An antibody Fv against a bacterial 2Fe-2S ferredoxin

The target was a 2Fe-2S ferredoxin from an Acidobacteriota bacterium, possibly one domain of a longer protein. The binder was an antibody Fv, and each chain is numbered sequentially rather than by an antibody convention.

Target sequence: MPKITILPDTVSGEIESGTNLLKGAEILGIELLHSCGGLAACTTCRIIVKEGHENLSPIKLAEEEVLAETGILHSHRLACQARVFGDVIFERPVWPPGPHSGLTGD

Starting Fv: VH: QVQLQESGPGLVKPSETLSLTCAVSGYSIYSFVTFGWIRQPPGKGLEWIGSIDLYGLPFYNPSLKSRVTISVDTSKNQFSLKLSSVTAADTAVYYCAGPGKTEQPSWNWGQGTLVTVSS VL: QSVLTQPPSVSAAPGQKVTISCSGSSSNTDSLIFSWYQQLPGTAPKKLIYDNNKRASGIPDRFSGSKSGTSATLGITGLQTGDEADYYCGTFYRPGRYVFGGGTKLEIK

A model of the two together, with the target as the first chain:
Amino acid sequence: MPKITILPDTVSGEIESGTNLLKGAEILGIELLHSCGGLAACTTCRIIVKEGHENLSPIKLAEEEVLAETGILHSHRLACQARVFGDVIFERPVWPPGPHSGLTGD
Amino acid sequence: QVQLQESGPGLVKPSETLSLTCAVSGYSIYSFVTFGWIRQPPGKGLEWIGSIDLYGLPFYNPSLKSRVTISVDTSKNQFSLKLSSVTAADTAVYYCAGPGKTEQPSWNWGQGTLVTVSS
Amino acid sequence: QSVLTQPPSVSAAPGQKVTISCSGSSSNTDSLIFSWYQQLPGTAPKKLIYDNNKRASGIPDRFSGSKSGTSATLGITGLQTGDEADYYCGTFYRPGRYVFGGGTKLEIK
């Protein structure tokens, strides 16, 4: 089974092959923000693949277009579009500081 | 009870910048994942201006993109709109909106504020 | 030019049923997810339907939504005079844009 590792949380676990990274993160207890229902219509679920890019499903037209529109195609994937078939390490965006954020690491 | 409340000048002179702020109350701004601005000229339909996610990455209506800036300030529980070089065609009720974490994809609406562009 | 087309108006008598259509026109949007909003006179829009067919919190079951391909339909049964409003469909539109239909005025006669 593919092992996914989520940074900066440093959480790892085995996920069934063909599972998208948004669902994979949820199974491991890590919330990835998303807003468009998984249609590749927004970039809120964006991630940076650190290792194992070859173990993810290829970028399709919809994902490519929305990443290009925001200028992040060269650096990001959408977690809702990337299905895992082997070991992967990826980094999620850090929530900005604010009321009740808990992002300070204390 | 989550509330979205627009604030800013109700009258703006032509060629100047329209500037609005949306205050989020009753919940942390982290209860919303995307923030939007939508406008409605008097007697007309709804027009999406743009949106921004919690991380600060925006999308803009192509018809307005050269004149629009949307920003989010999570430390103040607010997000904002700036629309530069306004004309009478920009007179409208301006709504801030957010989808929240539930009932997605869709918009939850503020009360709206009329901005009139006039000399 | 609107990506989503709605009839400008519909009318019906109290107690009757009405449907309001919302038609998309782009091949790149054949996987649309629709929402519906009610705007009573002089008020902000209110969410009725999200995710094509799910009612927002507090919306009675006489409001319904459906989707077929790139088109959506809002159904309202048991019409009441308080349902007289403008109704808008909306959807995320690739890449990263949101669009509204032109709106439909519902008249109760």
């Amino acid at each position: 089974m593919p092992k996914i590792t989520i940074l900066p949380d440093t959480v790892s676990g085995e996920i069934e092959s063909g599972t998208n990274l948004l669902k994979g993160a949820e199974i491991l207890g890590i919330e990835l923000l998303h807003s468009c229902g998984g249609l590749a219509a927004c970039t809120t679920c964006r991630i940076i693949v650190k290792e194992g890019h070859e173990n993810l499903s290829p970028i399709k037209l919809a994902e490519e277009e929305v990443l290009a529109e925001t200028g992040i195609l060269h650096s990001h994937r959408l977690a809702c579009q990337a299905r895992v078939f082997g070991d992967v390490i990826f980094e999620r965006p850090v929530w900005p500081p604010g009321p009740h954020s808990g992002l300070t690491g204390d | 009870q989550v509330q979205l409340q627009e604030s800013g000048p109700g009258l703006v002179k032509p060629s100047e910048t329209l500037s609005l702020t949306c205050a989020v109350s009753g919940y942390s701004i982290y209860s919303f994942v995307t923030f939007g601005w939508i406008r409605q000229p008097p007697g007309k339909g709804l027009e999406w201006i743009g949106s921004i996610d919690l991380y600060g990455l925006p999308f803009y209506n192509p018809s307005l993109k050269s004149r629009v800036t949307i920003s989010v300030d999570t430390s103040k529980n607010q997000f904002s709109l700036k629309l530069s070089s306004v004309t009478a065609a920009d007179t409208a009720v301006y709504y801030c909106a957010g989808p929240g974490k539930t009932e997605q994809p869709s918009w939850n609406w503020g009360q709206g504020t009329l901005v009139t562009v006039s000399s | 030019q609107s990506v989503l087309t709605q009839p400008p108006s519909v009318s019906a008598a109290p107690g009757q049923k009405v449907t309001i259509s919302c038609s998309g026109s782009s091949s790149n949007t054949d996987s649309l997810i629709f929402s519906w909003y009610q705007q009573l006179p002089g008020t902000a829009p209110k969410k009725l339907i999200y995710d094509n067919n799910k009612r927002a919190s507090g919306i009675p079951d006489r409001f319904s939504g459906s989707k077929s391909g790139t088109s959506a339909t809002l159904g309202i049964t048991g019409l009441q005079t308080g349902d007289e409003a403008d109704y808008y469909c909306g959807t995320f539109y690739r890449p990263g844009r949101y669009v509204f239909g032109g709106g439909t005025k519902l008249e109760i006669k």

The site on the target comprised a loop running from Glu31 to Arg46, a helical patch around Val66, Glu69 and Thr70, and a proline-rich tail beginning at Pro93. All structures and changes in binding described here were computed, and none was measured. Each candidate was made from, and compared with, the current lead, which at first was the starting Fv.

1. Swapping light-chain phenylalanine 92 to arginine was predicted to be severely damaging. The CDR-L3 ring had rested on the target's Cys36 and Ala41, and the candidate had no reliable pose. A flexible, charged side chain was probably a poor substitute on this small nonpolar patch.

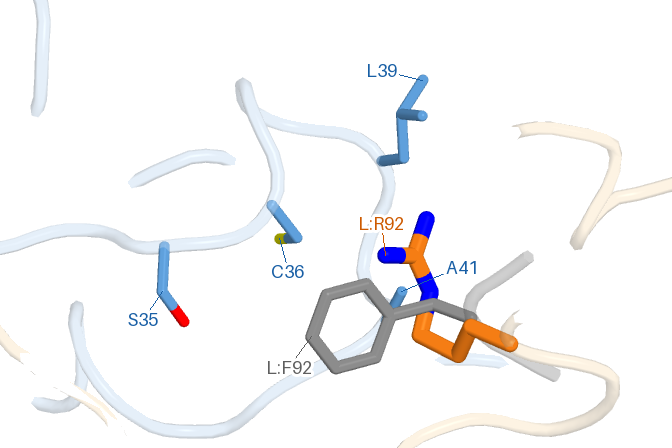
Light-chain phenylalanine 92 to arginine near the target's Cys36 and Ala41, with the old side chain gray, the new one orange and target residues blue. Dashes in these pictures mark polar contacts in a single prediction; only those that persist from model to model count as bonds in the text.

2. Heavy-chain valine 33 to phenylalanine was predicted to weaken binding greatly. In CDR-H1, the valine had fitted against the target's Leu33 and Ser35. No dependable complex emerged, perhaps because a rigid ring needed more room than the loop allowed.

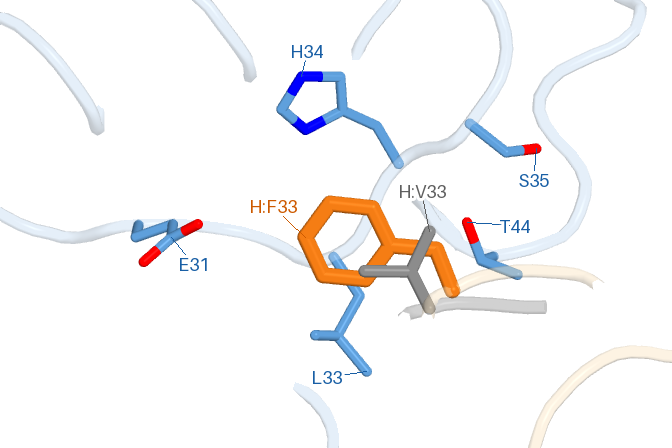
Heavy-chain valine 33 to phenylalanine beside target residues Leu33, His34 and Ser35.

3. Together, heavy-chain leucine 54 to tyrosine and light-chain phenylalanine 92 to tryptophan were predicted to be damaging. The CDR-H2 leucine had touched the target's Leu33 and Pro96, and the phenylalanine its Cys36 and Ala41. Both swaps added bulk at existing contacts, but the pose was uncertain and neither could be blamed individually.

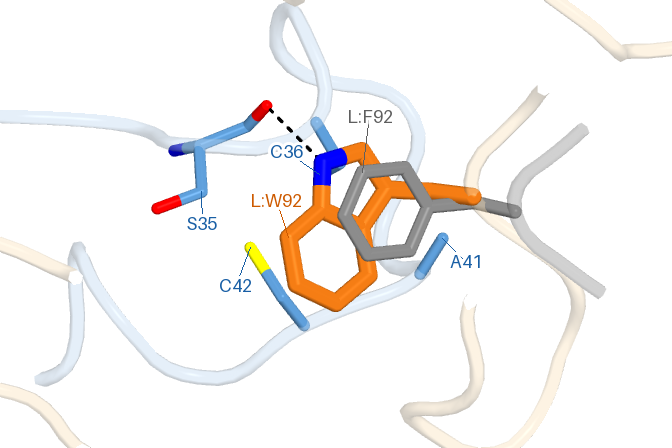
Light-chain phenylalanine 92 to tryptophan near the target's Cys36 and Ala41.

4. Replacing heavy-chain aspartate 53 with tyrosine was predicted to weaken binding. This CDR-H2 aspartate had formed a salt bridge with the target's Arg46. The candidate could not be placed with confidence, and loss of the complementary charge was a likely cause.

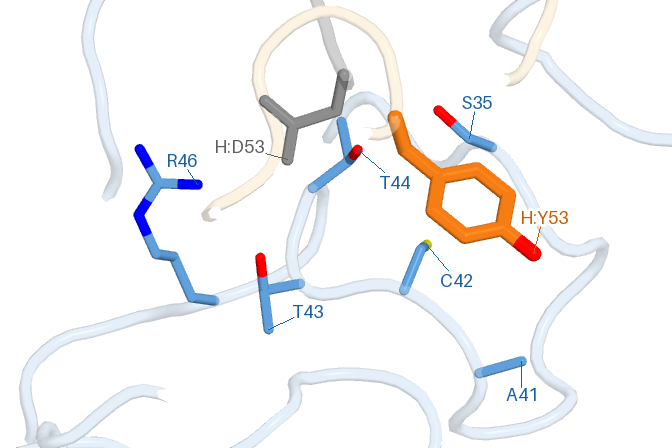
Heavy-chain aspartate 53 to tyrosine, with the target's Thr43, Thr44 and Arg46.

5. Light-chain serine 31 to asparagine was predicted to be tolerated, with essentially no change. Both side chains only grazed the target's Leu39 from CDR-L1, so the serine stayed.

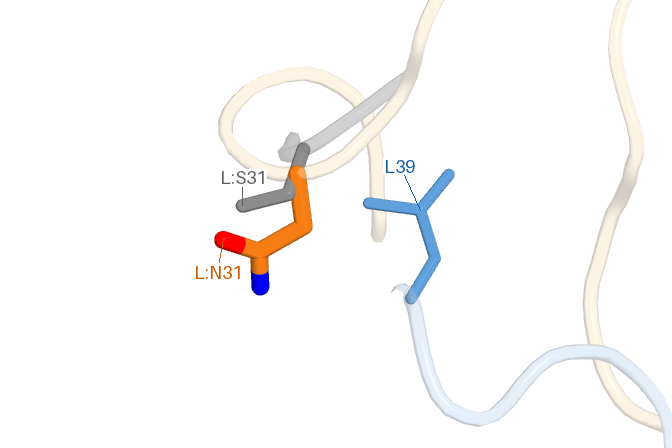
Light-chain serine 31 to asparagine beside the target's Leu39.

6. Heavy-chain tyrosine 30 to phenylalanine, combined with heavy-chain aspartate 53 to glutamate, was predicted to be highly damaging. The CDR-H1 tyrosine had lain along the target's tail, hydrogen-bonding to the backbone of Pro96, Pro97 and Gly98. Phenylalanine lacks its hydroxyl, while glutamate lengthened the partner of the target's Arg46. Either could have mattered, and no trustworthy pose was available to separate them.

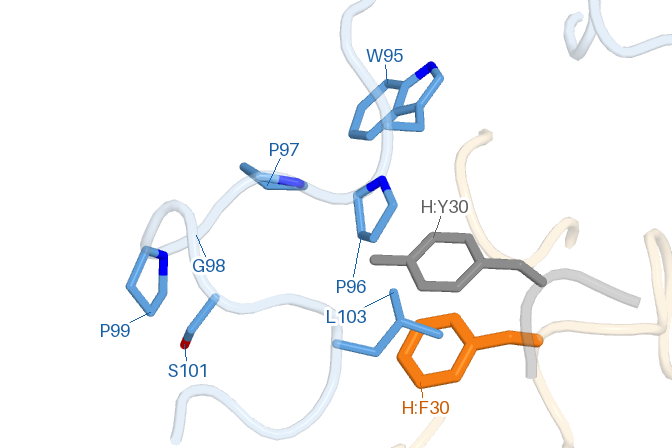
Heavy-chain tyrosine 30 to phenylalanine along the target's Trp95, Pro96, Pro97 and Gly98.

7. The next candidate paired heavy-chain aspartate 53 to leucine with heavy-chain proline 105 to aspartate, and was predicted to weaken binding sharply. Leucine could not form the salt bridge to the target's Arg46, and a charge replaced the CDR-H3 proline that had met the target's Cys36. The binding mode was unresolved, as was each swap's share of the loss.

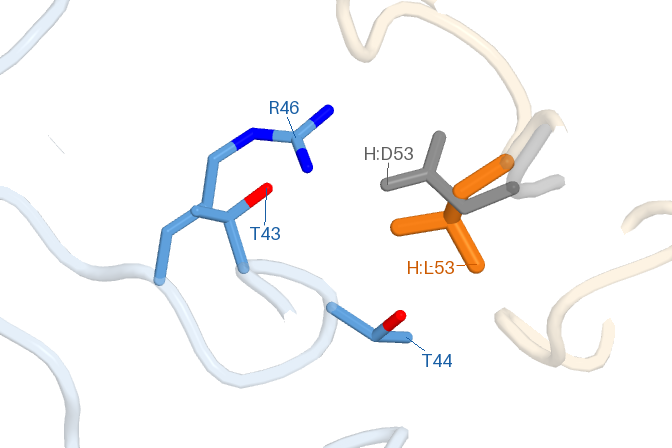
Heavy-chain aspartate 53 to leucine, laid onto the earlier design's pose near the target's Thr43, Thr44 and Arg46.

8. Heavy-chain glutamine 104 to tyrosine was predicted to leave binding about the same. The CDR-H3 glutamine had pressed against the target's Ser35, whereas the ring merely brushed His34 and Ser35. The salt bridge from heavy-chain Lys101 to the target's Glu31 also disappeared, at no evident net cost. The swap was not kept.

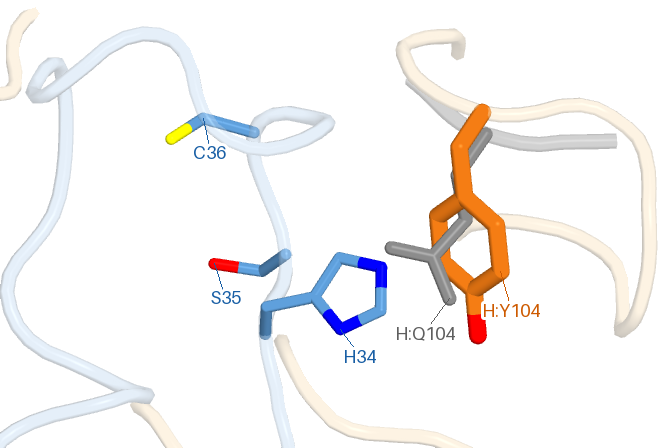
Heavy-chain glutamine 104 to tyrosine near the target's His34, Ser35 and Cys36.

9. Light-chain arginine 94 to glycine was predicted to be advantageous, and this candidate became the current lead. The CDR-L3 arginine had hydrogen-bonded to the backbone of the target's Leu39 and touched Ala62, while glycine made no lasting contact. Elsewhere, however, heavy-chain Tyr55 reached the target's Pro96, and heavy-chain Gln104 gained packing and a backbone hydrogen bond at the target's His34. Removing the long side chain, or freeing the loop, may have let the Fv settle more closely.

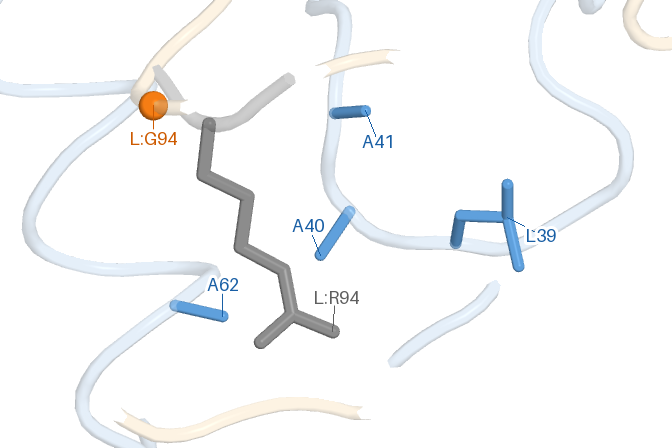
Light-chain arginine 94 to glycine, with the target's Leu39, Ala41 and Ala62.

10. Changing heavy-chain proline 105 to arginine was predicted to weaken binding. Arginine covered the target's Cys36 and Leu39 as proline had, but the surroundings suffered. Heavy-chain Lys101 lost its salt bridge to the target's Glu31, heavy-chain Gln104 its packing on the target's His34, and light-chain Phe92 its contact with the target's Cys36. The larger, charged residue apparently disturbed its neighbours without finding a polar partner.

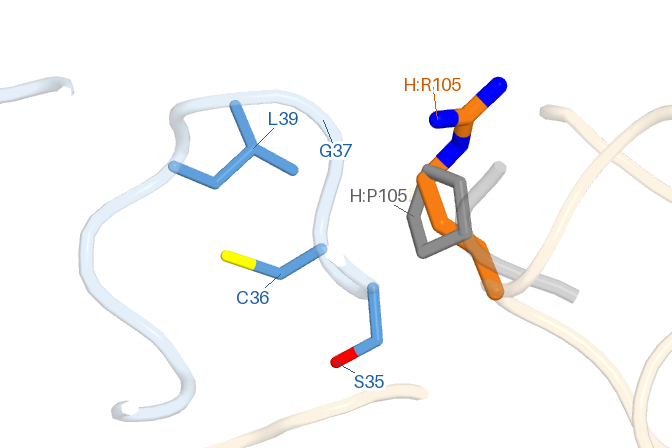
Heavy-chain proline 105 to arginine beside the target's Cys36, Gly37 and Leu39.

11. Heavy-chain valine 33 to isoleucine was predicted to be damaging. Isoleucine added the target's His34 and Thr44 to the valine's contacts, and new polar interactions appeared elsewhere. Yet heavy-chain Leu54 and Tyr55 both left the target's Leu33, and the leucine also left Pro96. The extra branched bulk seemed to gain local contact at the expense of CDR-H2 packing.

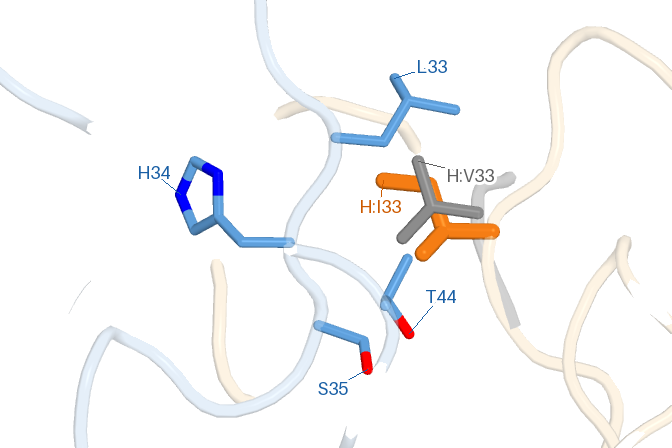
Heavy-chain valine 33 to isoleucine among target residues Leu33, His34, Ser35 and Thr44.

12. Light-chain aspartate 30 to proline was predicted to be neutral. Neither residue engaged the target steadily from this CDR-L1 position, and the current lead was retained.

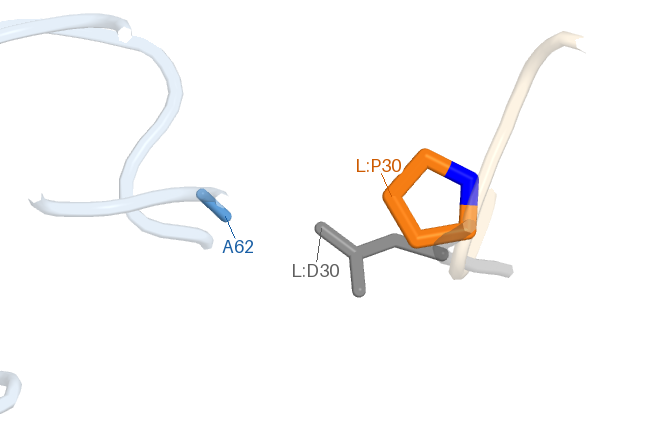
Light-chain aspartate 30 to proline, shown with the target's Ala62.

13. With heavy-chain tyrosine 55 swapped to tryptophan, binding was predicted to weaken. The CDR-H2 tyrosine had spanned the target's Leu33, Arg46, Pro93, Trp95 and Pro96. Tryptophan reached Pro97 but gave up Trp95 and Pro96. Despite gains elsewhere, heavy-chain Leu54 and Thr74 lost packing and the salt bridge to the target's Glu31 broke, suggesting that the wider ring fitted poorly between loop and tail.

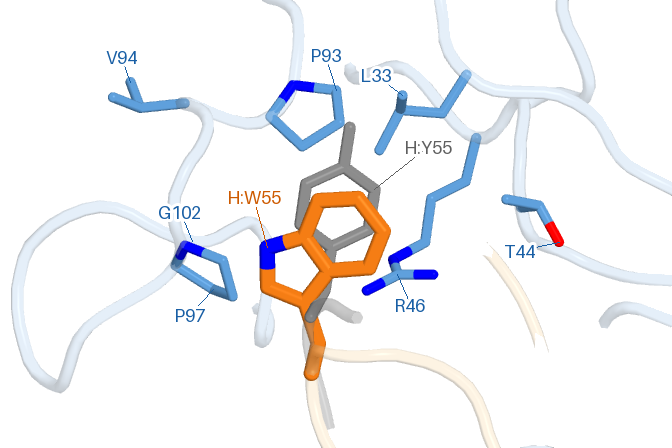
Heavy-chain tyrosine 55 to tryptophan, with the target's Leu33, Arg46, Pro93 and Pro97.

14. Heavy-chain tyrosine 55 to isoleucine was also predicted to be damaging. Isoleucine held the target's Arg46, Pro93 and Trp95 but missed Leu33 and Pro96. Heavy-chain Leu54 and Thr74 lost the target's Pro96 too, and the threonine's hydrogen bond to the tail backbone vanished. With both a larger and a smaller replacement faring worse, the shape of tyrosine appeared to matter beyond its hydrophobicity.

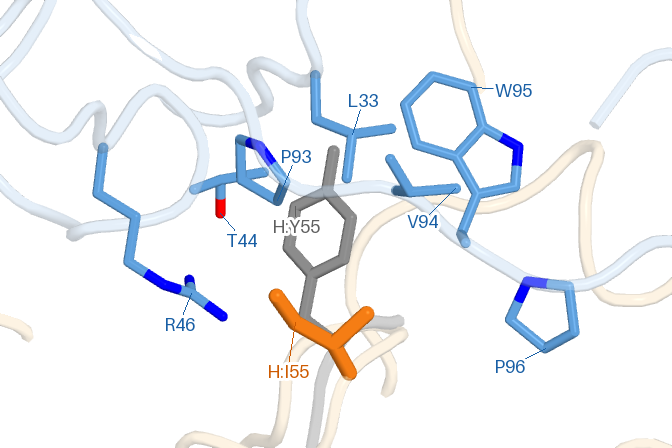
Heavy-chain tyrosine 55 to isoleucine, with the target's Leu33, Arg46, Pro93, Trp95 and Pro96.

15. Heavy-chain proline 99 to glutamate and heavy-chain proline 105 to arginine were together predicted to strengthen binding, and both entered the current lead. In CDR-H3, glutamate turned a glancing contact with the target's Ser35 into a hydrogen bond, while arginine bonded to that serine's backbone and still covered Cys36. Heavy-chain Val33, Thr34 and Gln104 lost their contacts with the serine, and heavy-chain Lys65 gained a salt bridge to the target's Glu69. Since the arginine alone had been damaging, adding glutamate reversed the outcome, possibly by balancing its charge or reshaping the loop. Glutamate alone was not tested.

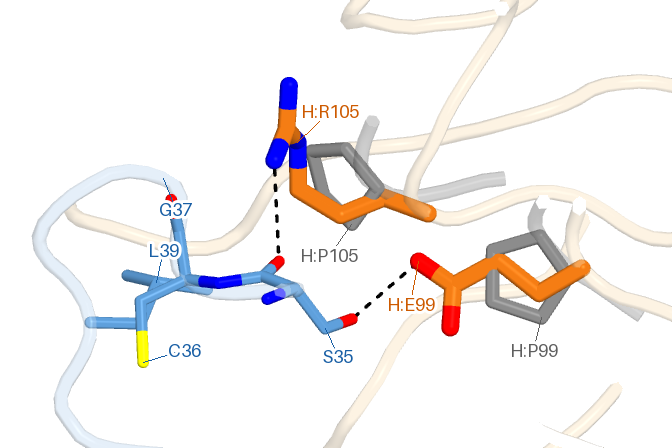
Heavy-chain proline 99 to glutamate and proline 105 to arginine around the target's Ser35, Cys36 and Gly37.

16. Heavy-chain tyrosine 55 to lysine, made with heavy-chain proline 58 to asparagine, was predicted to weaken binding severely. The tyrosine had packed between the target's loop and tail, whereas the proline had scarcely reached the target's Thr70. No credible pose resulted. Lysine may have been repelled by the target's Arg46, although losing the proline could also have altered CDR-H2.

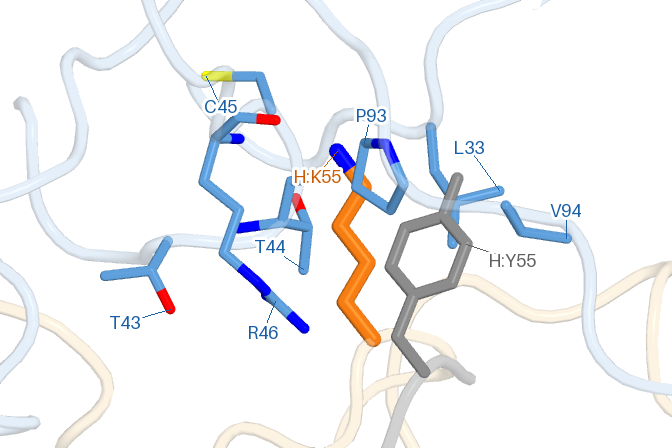
Heavy-chain tyrosine 55 to lysine, laid onto the earlier design's pose near the target's Leu33, Arg46 and Pro93.

17. Light-chain serine 31 to aspartate was predicted to be advantageous and was carried forward. A marginal contact with the target's Leu39 became definite packing, and heavy-chain Val33 regained the target's Ser35. These contacts did not explain why an acid should help. The similarly sized asparagine had been neutral, but in an earlier lead, so charge was not necessarily the reason.

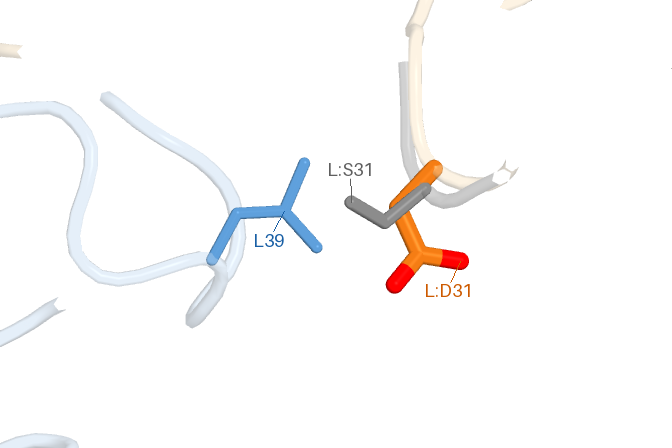
Light-chain serine 31 to aspartate beside the target's Leu39.

18. Heavy-chain valine 33 to glutamine was predicted to strengthen binding, and the swap was kept. Glutamine preserved contact with the target's Leu33 and traded packing on Ser35 and Thr44 for a hydrogen bond to the His34 backbone, which heavy-chain Gln104 relinquished. Heavy-chain Thr34 recovered its bond to the target's Ser35, and heavy-chain Asp53 and Lys101 gained packing on the target's Thr44 and Glu31, respectively. A slender chain with a polar tip seemed to suit this spot better than phenylalanine or isoleucine, although those had been tried in earlier leads.

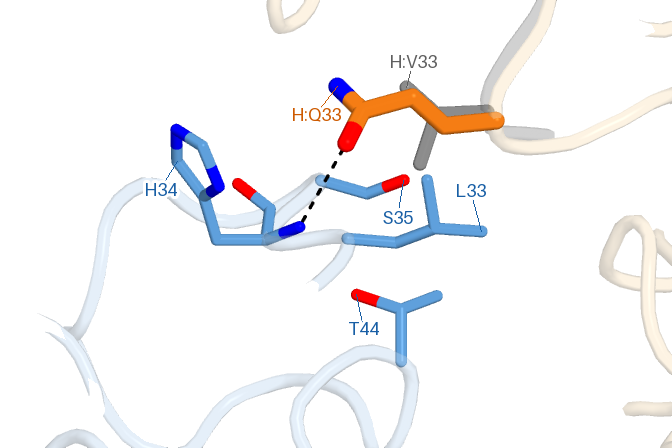
Heavy-chain valine 33 to glutamine among target residues Leu33, His34, Ser35 and Thr44.

This last candidate was the best overall, with a confidently modelled interface and far stronger predicted binding than the start. It carried heavy-chain Gln33, Glu99 and Arg105, with light-chain Asp31 and Gly94, although neither light-chain residue was among its main contacts.

Final Fv: VH: QVQLQESGPGLVKPSETLSLTCAVSGYSIYSFQTFGWIRQPPGKGLEWIGSIDLYGLPFYNPSLKSRVTISVDTSKNQFSLKLSSVTAADTAVYYCAGEGKTEQRSWNWGQGTLVTVSS VL: QSVLTQPPSVSAAPGQKVTISCSGSSSNTDDLIFSWYQQLPGTAPKKLIYDNNKRASGIPDRFSGSKSGTSATLGITGLQTGDEADYYCGTFYGPGRYVFGGGTKLEIK

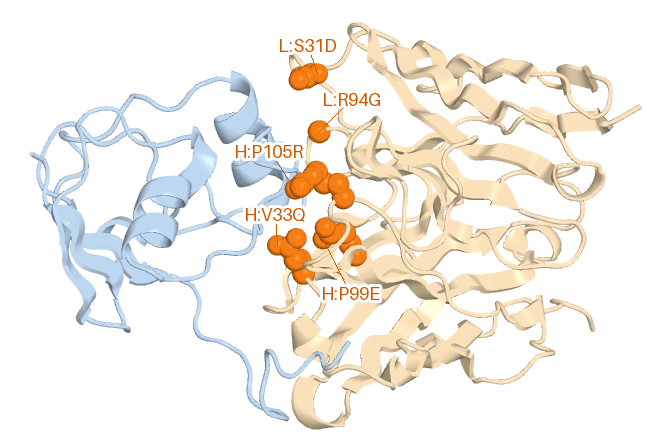
The whole final complex, with the target pale blue, the binder pale orange and side chains that differ from the start as orange spheres.

For this target, the predictions favored polar partners along the His34–Ser35 stretch: glutamine at heavy-chain 33, beside the original heavy-chain Thr34, and glutamate at heavy-chain 99 together with arginine at heavy-chain 105. They favored keeping heavy-chain Asp53 opposite the target's Arg46, heavy-chain Tyr55 between the target's loop and tail, and light-chain Phe92 over the target's Cys36. Heavy-chain Tyr30 and Leu54 also held the tail, though neither was swapped alone. The target's helical patch was covered by heavy-chain Leu57 and Phe59 and light-chain Pro95, whose roles went untested.

The predictions disfavored added hydrophobic bulk at heavy-chain 33, a bulky neutral residue at heavy-chain 53, a larger ring or an aliphatic chain at heavy-chain 55, positive charge at light-chain 92, and arginine at heavy-chain 105 without the accompanying glutamate. At the light-chain edge they preferred aspartate to serine at 31 and glycine to arginine at 94. A side chain's own contacts were thus an incomplete guide, and the predictions tended to favor swaps that also helped neighbouring residues meet the target.